Designing a minibinder against a DUF2187 domain-containing protein

The target is a DUF2187 domain-containing protein from Limosilactobacillus.

Target sequence: MADFEIGDIVKGKKFGPLEHEFSGVVEKVYTNSIMVSIQDFDPSDKSGVNELNGRAVIRQKEAKMVKAVPREEKKDDEETAEDAKSSKKS

Starting binder: EEEEEVEEVIEEFEEGAEELMEEVEEEMEGSESSESITTEVKELIKEGKDFIRETAKRNGIKDKAKLRRLAALALEGVKEQIKKIKKEK

Co-folded model of the target and the binder:
């Protein structure tokens, strides 16, 4: 199951004036869409990217994951570090 | 001031989005999918407004003409998304 987080690299298809596939970094995750900072785009879309100020908002259903940032798991990791080199830390 | 310029273009975006929303509600009248489509469209519109605000903030856009162009392009993008949602149903 793909879920998006800030920092993920994704590909989007056409948005607004853009006629070709582009890729970029997720900057914000909404309920149905993601805001993407466009990194790579077809040269013919340069004007459109410039007018969008380098950002697009695309539907999550239409976005493709390219590279996910590590997801954090926070609950059970604290227990394994208690008997470190010095146990008087706490 | 600067935030007044952004809010003015947000209002222009909202006017266009209201028209799109009315079209959706009329087309989906009597449809079993009407509520879920209406909810998704409303959320996309809210997300489009936040996209305009965040882009202006993050890029430091102060030129009113650039803000209006950004908002117009965002509206076109949301309009395309809404058209796809209607076709999916």
């Amino acid at each position: 199951m793909a879920d998006f987080e800030i920092g993920d690299i994704v590909k989007g298809k056409k948005f607004g004036p853009l006629e070709h596939e582009f890729s970029g970094v997720v900057e914000k995750v909404y309920t149905n869409s993601i805001m993407v900072s466009i990194q790579d785009f077809d040269p013919s879309d340069k004007s459109g990217v410039n007018e969008l100020n380098g950002r697009a908002v695309i539907r999550q259903k239409e976005a493709k994951m390219v590279k996910a940032v590590p997801r954090e798991e926070k609950k059970d990791d604290e227990e394994t570090a208690e008997d470190a080199k010095s146990s008087k830390k706490s | 001031e600067e935030e007044e310029e952004v809010e003015e273009v947000i209002e222009e975006f909202e006017e266009g989005a209201e028209e799109l929303m009315e079209e959706v509600e009329e087309e989906m009248e009597g449809s079993e999918s009407s509520e879920s489509i209406t909810t998704e469209v409303k959320e996309l519109i809210k997300e489009g407004k936040d996209f305009i605000r965040e882009t202006a903030k993050r890029n430091g856009i102060k030129d009113k003409a650039k803000l209006r162009r950004l908002a117009a392009l965002a509206l076109e993008g949301v309009k395309e998304q809404i058209k796809k949602i209607k076709k999916e149903k």

Nothing here is measured in a lab: the structures are computed, and every effect is judged by how a prediction model scores it.

1. Problem: How does Phe13Tyr + Lys46Arg compare with the starting binder, our first baseline? Solution: Predicted binding is essentially unchanged, so the baseline stays. These conservative changes sit in binder helices 1 and 2, and neither position holds a steady contact with the target before or after.

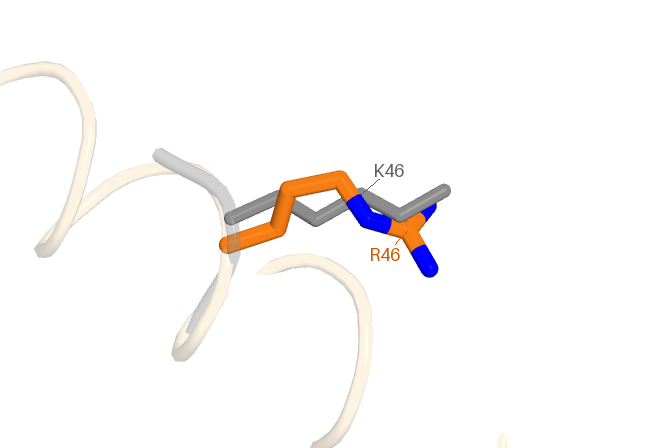
Lys46Arg, with the old side chain gray and the new one orange; target residues would be blue, but none is near enough to draw. The close-ups each come from a single predicted structure, whose polar contacts are dashed; the text follows the consensus of the predictions, so the two can differ.

2. Problem: What does Glu1Ser do? Solution: The mutant scores above the baseline and replaces it. Neither residue at the binder's N-terminus steadily touches the target. Elsewhere, binder Leu44 begins to pack against target Arg59, but the contacts do not explain how the change helps.

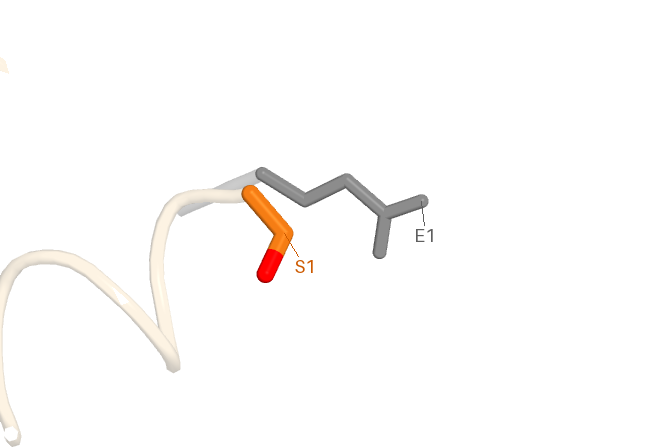
Glu1Ser, with no target residue close enough to draw.

3. Problem: How does Glu43Leu + Glu47Lys + Glu88Pro fare? Solution: It scores far below the baseline, and the model cannot place it reliably. In binder helix 2, Glu43 hydrogen-bonds to target Asn32, while Glu47 bonds to the backbone of target Thr31, Asn32 and Ser33 and to the Ser33 side chain. Glu88 in helix 3 forms a salt bridge with target Arg59. Removing these acceptors could be costly, and proline may also distort the helix.

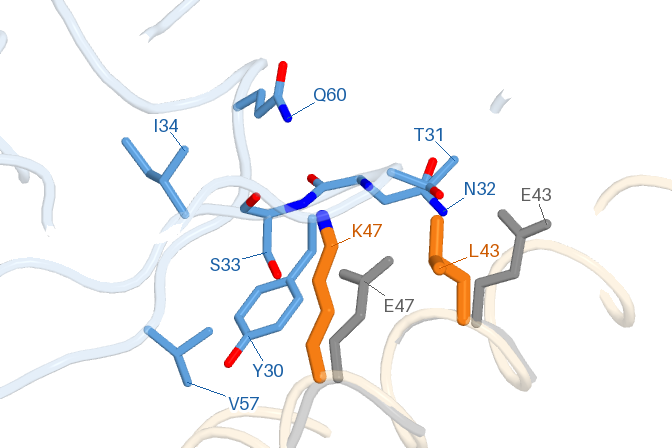
Glu47Lys and Glu43Leu, laid onto the baseline pose near target Tyr30, Thr31, Asn32 and Ser33.

4. Problem: What follows from Glu40Asn + Glu43His + Asn59Tyr? Solution: These helix 2 changes are predicted to diminish binding sharply, leaving no trustworthy pose. In the baseline, Glu40 pairs with target Arg59, Glu43 bonds to target Asn32, and binder Asn59 bonds to target Arg55 and the Asn53 backbone. Lost charge or added bulk could each be responsible.

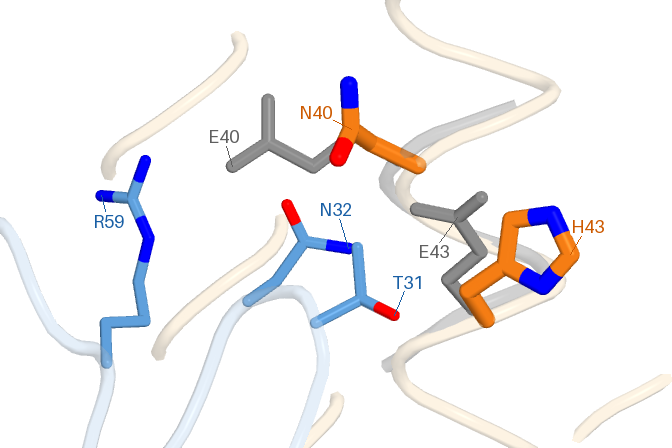
Glu43His and Glu40Asn, overlaid on the baseline pose beside target Thr31, Asn32 and Arg59.

5. Problem: Where does Leu44Met + Arg69His rank? Solution: It is far inferior by the score. Met44 keeps leucine's packing on target Arg59 but loses target Asn32. In helix 3, the shorter, mostly neutral His69 only grazes target Glu51, where arginine makes a salt bridge. Other contacts shift too, bringing binder Arg58 near the like-charged target Arg55, so the cost may be spread out.

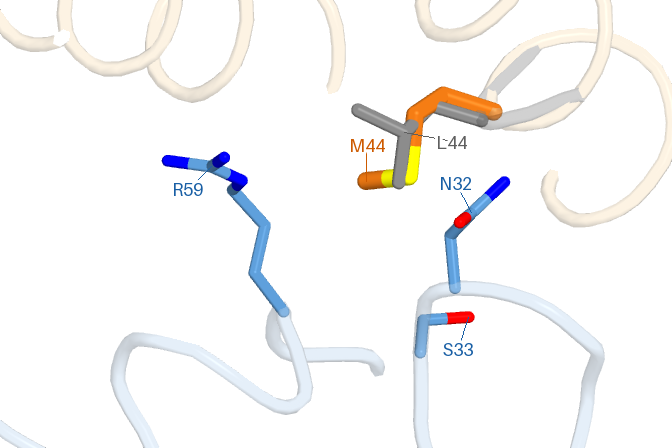
Leu44Met with target Asn32, Ser33 and Arg59.

6. Problem: What is the effect of Glu76Lys + Gln81Met? Solution: The pair is expected to enhance affinity and becomes the baseline. In helix 3, Lys76 reaches target Gly16, where glutamate has no steady contact. Met81 gives up glutamine's hydrogen bond to the target Val57 backbone but packs against target Phe15, Val57, Ile58 and Arg59, while binder Leu44 lets go of Arg59. A flexible nonpolar chain plausibly suits this largely hydrophobic patch, though neither change is tested alone.

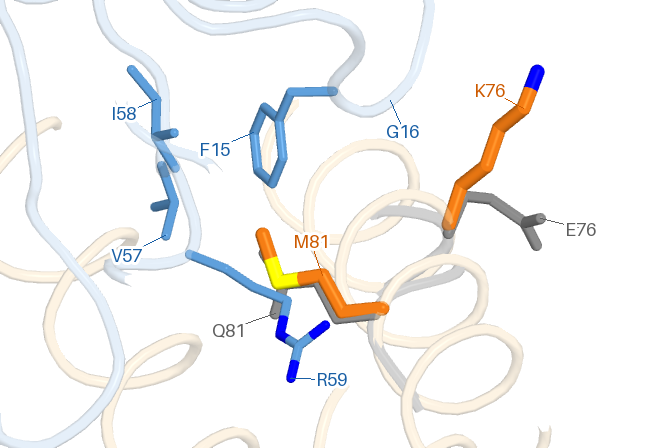
Gln81Met and Glu76Lys with target Phe15, Gly16, Val57, Ile58 and Arg59.

7. Problem: Does Glu5Val + Thr38Arg + Glu43Gln matter? Solution: The mutant scores about level with the baseline and is not kept. Binder positions 5 and 38 make no lasting target contact. Gln43 preserves the hydrogen bond to target Asn32 and adds packing on Thr31, suggesting that this bond needs no charge.

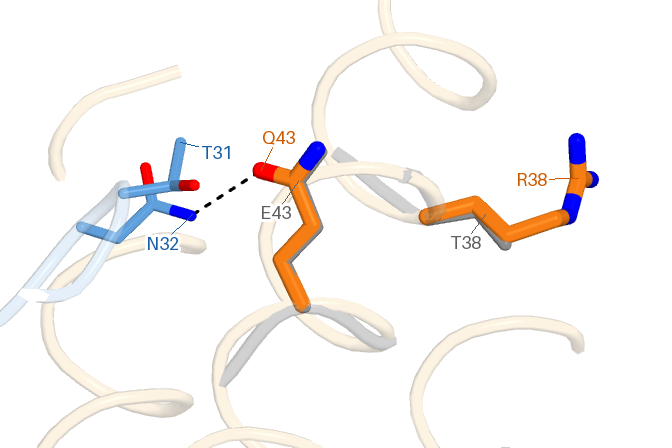
Glu43Gln and Thr38Arg with target Thr31 and Asn32.

8. Problem: How about Arg58His + Ala74Leu + Met81Val? Solution: Predicted binding is greatly reduced, and the pose is uncertain. Baseline Arg58 in helix 2 pairs with target Glu27 and lies against Met35 and Arg55. Histidine there, like valine at 81, may be too short to reach its partners. Leucine could also crowd target Phe15, which Ala74 just brushes.

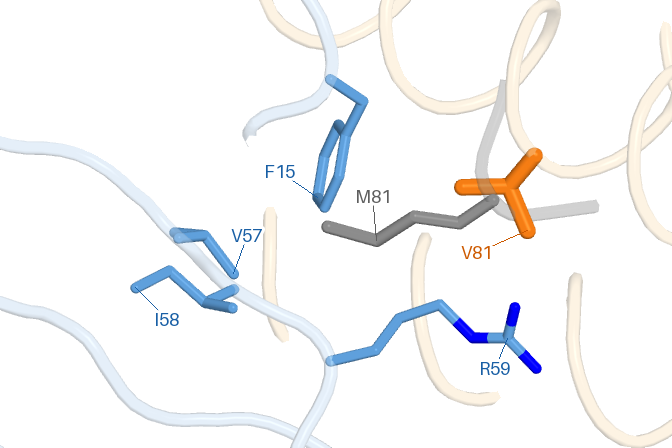
Met81Val with target Phe15, Val57, Ile58 and Arg59.

9. Problem: What happens with Glu54Trp + Asn59Trp? Solution: This mutant falls far below the baseline by the score. Trp54 packs on target Glu27, Lys28 and Met35 but loses glutamate's salt bridge to Lys28. Trp59 rests on target Arg55 without asparagine's hydrogen bonds, and binder Arg58 loses its packing. Large rings appear to be poor substitutes for these polar pairings.

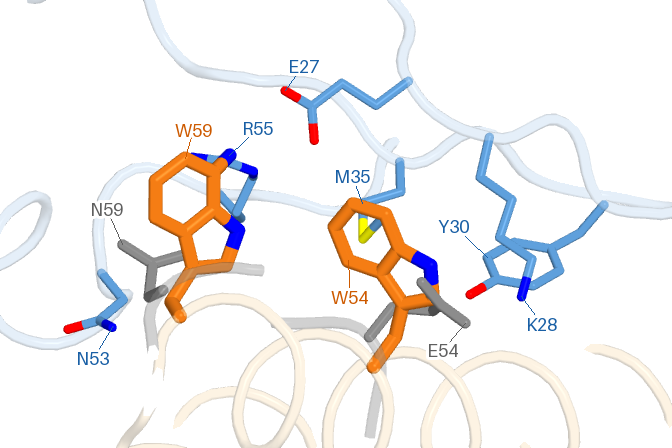
Glu54Trp and Asn59Trp with target Glu27, Lys28, Met35, Asn53 and Arg55.

10. Problem: How does Glu47Met + Arg69Tyr + Glu80Tyr perform? Solution: It is expected to reduce affinity greatly. Met47 packs on target Tyr30, Ser33, Met35 and Val57 but loses glutamate's hydrogen bonds. Tyr69 scarcely reaches target Glu51, ending that salt bridge. Tyr80 turns a glancing touch on target Gly16 into packing on Phe15 and Gly16, while binder Phe51 loses Phe15. The new packing seemingly cannot repay these losses.

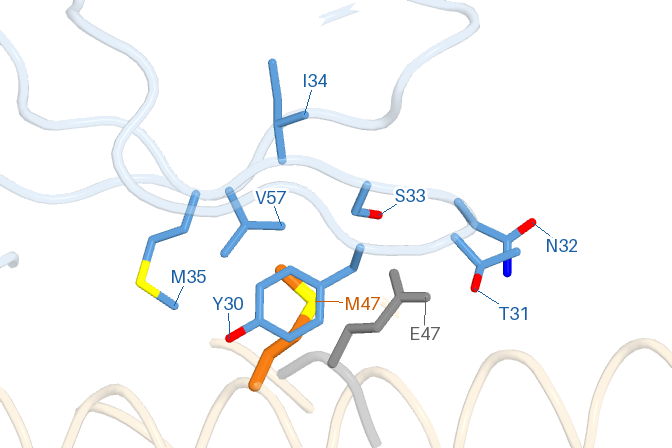
Glu47Met with target Tyr30, Thr31, Asn32, Ser33, Met35 and Val57.

11. Problem: What comes of Ser33Ala + Lys66Arg? Solution: Predicted binding stays about the same, and so does the baseline. Binder loop position 33 has no steady target contact either way. Unlike lysine, Arg66 in helix 3 hydrogen-bonds to target Asn53 and the Asn50 backbone, yet the extra bonds bring no evident gain.

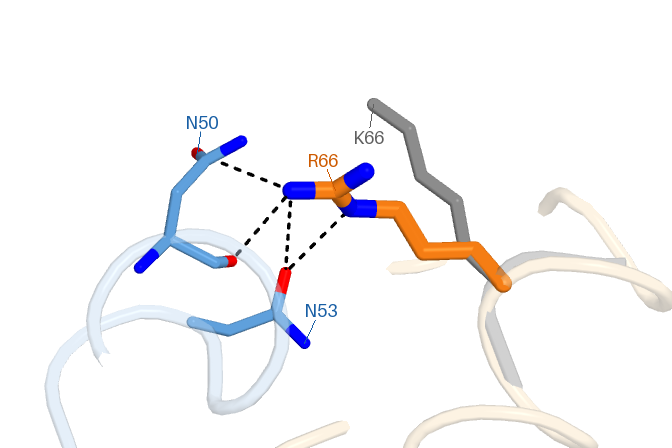
Lys66Arg with target Asn50 and Asn53.

12. Problem: And Glu43Gln + Lys66Arg together? Solution: The score is much like the baseline's, so neither is adopted. Gln43 retains the bond to target Asn32, and Arg66 again reaches target Asn50 and Asn53. Perhaps these bonds merely replace ones to water.

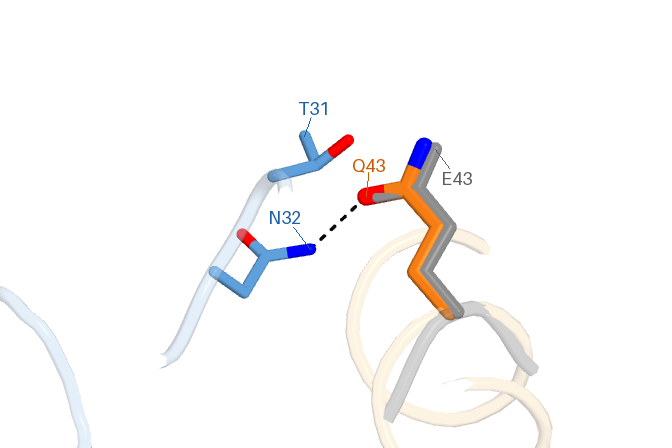
Glu43Gln with target Thr31 and Asn32.

13. Problem: What does Lys49Ala + Lys84Asn + Lys89Gln do? Solution: It is predicted to boost binding, and all three changes enter the baseline. Binder positions 49 and 89 never steadily meet the target. In helix 3, Asn84 trades lysine's packing and salt bridge with target Glu62 for a hydrogen bond. That salt bridge seems dispensable, but the contacts leave the gain unexplained.

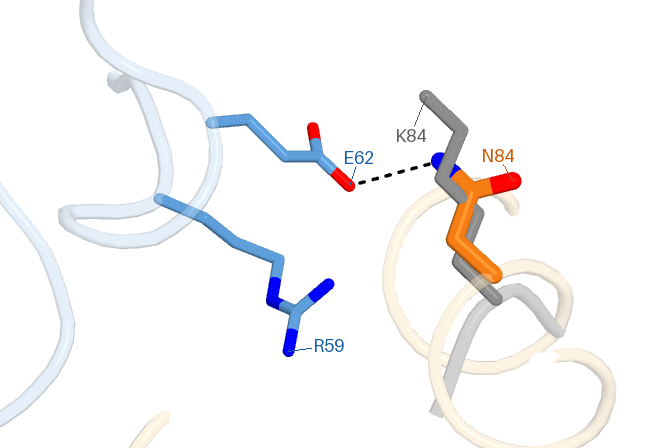
Lys84Asn with target Arg59 and Glu62.

14. Problem: How does Glu43Gln + Val78Ile compare? Solution: It roughly ties by the score and is set aside. Gln43 again bonds to target Asn32, and helix 3 position 78 has no steady target contact with either residue. Binder Asn59 stops packing on target Asn53, at no apparent cost.

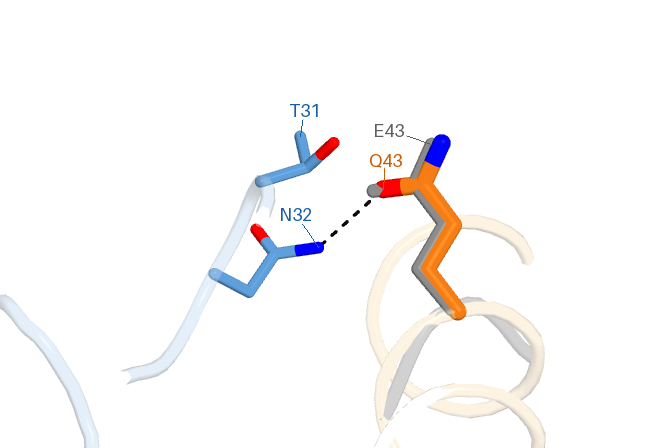
Glu43Gln in this mutant, beside target Thr31 and Asn32.

15. Problem: What results from Phe51Met + Leu73Tyr? Solution: Predicted binding is reduced. In helix 2, Met51 keeps phenylalanine's contacts with target Met35, Arg55, Ala56 and Val57 but misses Phe15. In helix 3, Tyr73 keeps target Pro17 and Glu51 but misses Leu52. Each loses a hydrophobic partner, suggesting that the original shapes fit better.

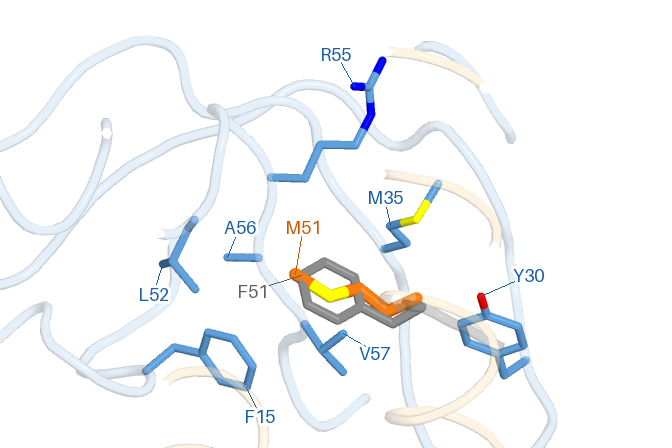
Phe51Met with target Phe15, Met35, Arg55, Ala56 and Val57.

16. Problem: Where does Glu40Ile + Leu44Asn + Leu73Ile land? Solution: The mutant scores far below the baseline, with no dependable pose. Isoleucine cannot make the salt bridges that baseline Glu40 forms with target Arg59 and Lys61. The other changes may disturb the leucines' packing, at target Asn32 for position 44 and at Pro17, Glu51 and Leu52 for position 73.

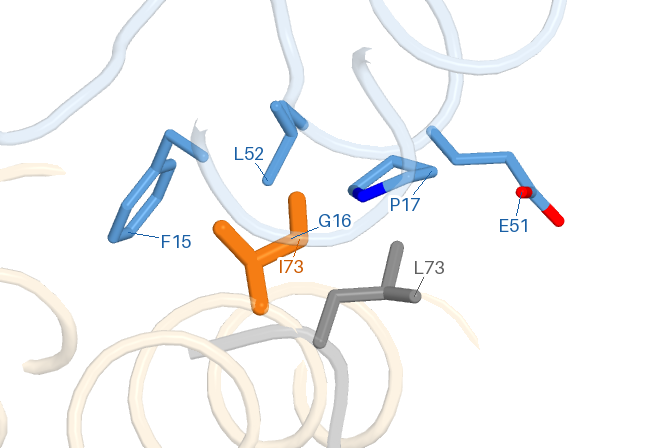
Leu73Ile, superposed on the baseline pose near target Pro17, Glu51 and Leu52.

17. Problem: What does Glu43Val + Phe51Thr + Met81Tyr yield? Solution: Affinity is expected to drop steeply, and the model finds no convincing placement. Valine cannot supply Glu43's bond to target Asn32. Threonine is probably too small to cover Phe51's patch, and a rigid tyrosine may not fit where Met81 lies. Their separate effects are unknown.

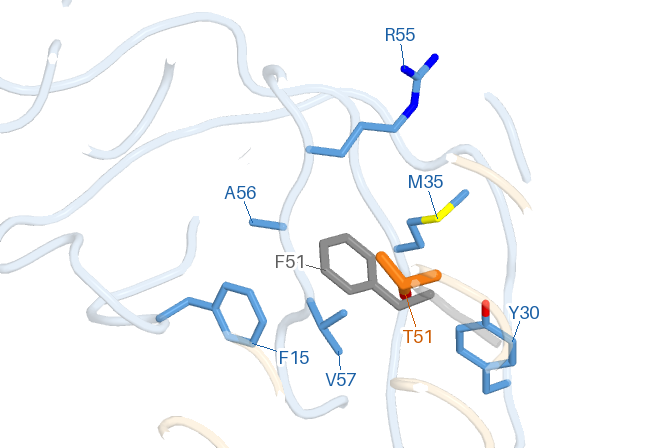
Phe51Thr, laid onto the baseline pose near target Phe15, Met35, Arg55, Ala56 and Val57.

The best design overall is mutant 13, carrying Glu1Ser + Lys49Ala + Glu76Lys + Gln81Met + Lys84Asn + Lys89Gln. It scores far above the start, with a confidently predicted interface.

Final binder: SEEEEVEEVIEEFEEGAEELMEEVEEEMEGSESSESITTEVKELIKEGADFIRETAKRNGIKDKAKLRRLAALALKGVKEMIKNIKKEQ

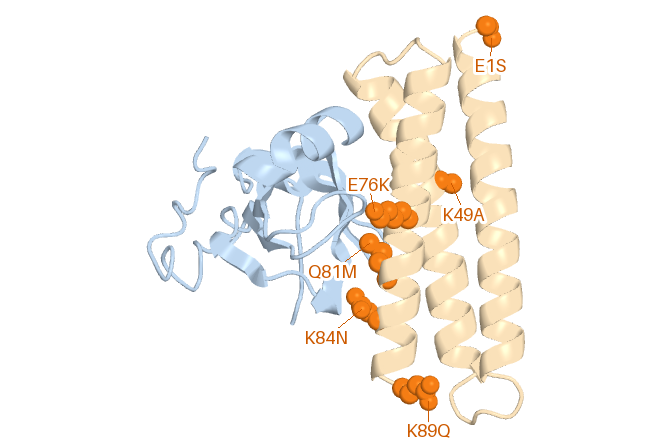
The final complex, with the target pale blue, the binder pale orange and the side chains that differ from the start as orange spheres.

What does this target want? The predictions favor a hydrophobic center presented by binder helices 2 and 3: aromatic Phe51 over target Phe15, Met35 and Val57, flexible Met81 against Phe15, Val57 and Ile58, and Leu73 against Pro17 and Leu52.

Around it, they favor matched polar partners. Binder Glu47 bonds to target residues 31 to 33, and Asn59 to target Asn53 and Arg55. Acidic binder residues meet target Lys28 (Asp50 and Glu54) and Arg59 (Glu40 and Glu88), while binder Arg58 and Arg69 meet target Glu27 and Glu51. Position 43 accepts glutamate or glutamine, and 84 needs no positive charge.

Although most evidence comes from combined changes, the predictions argue against trading the hydrogen bonds at 47 and 59 for bulk, removing the charges at 40, 54, 58 and 69, or reshaping the side chains at 51, 73 and 81.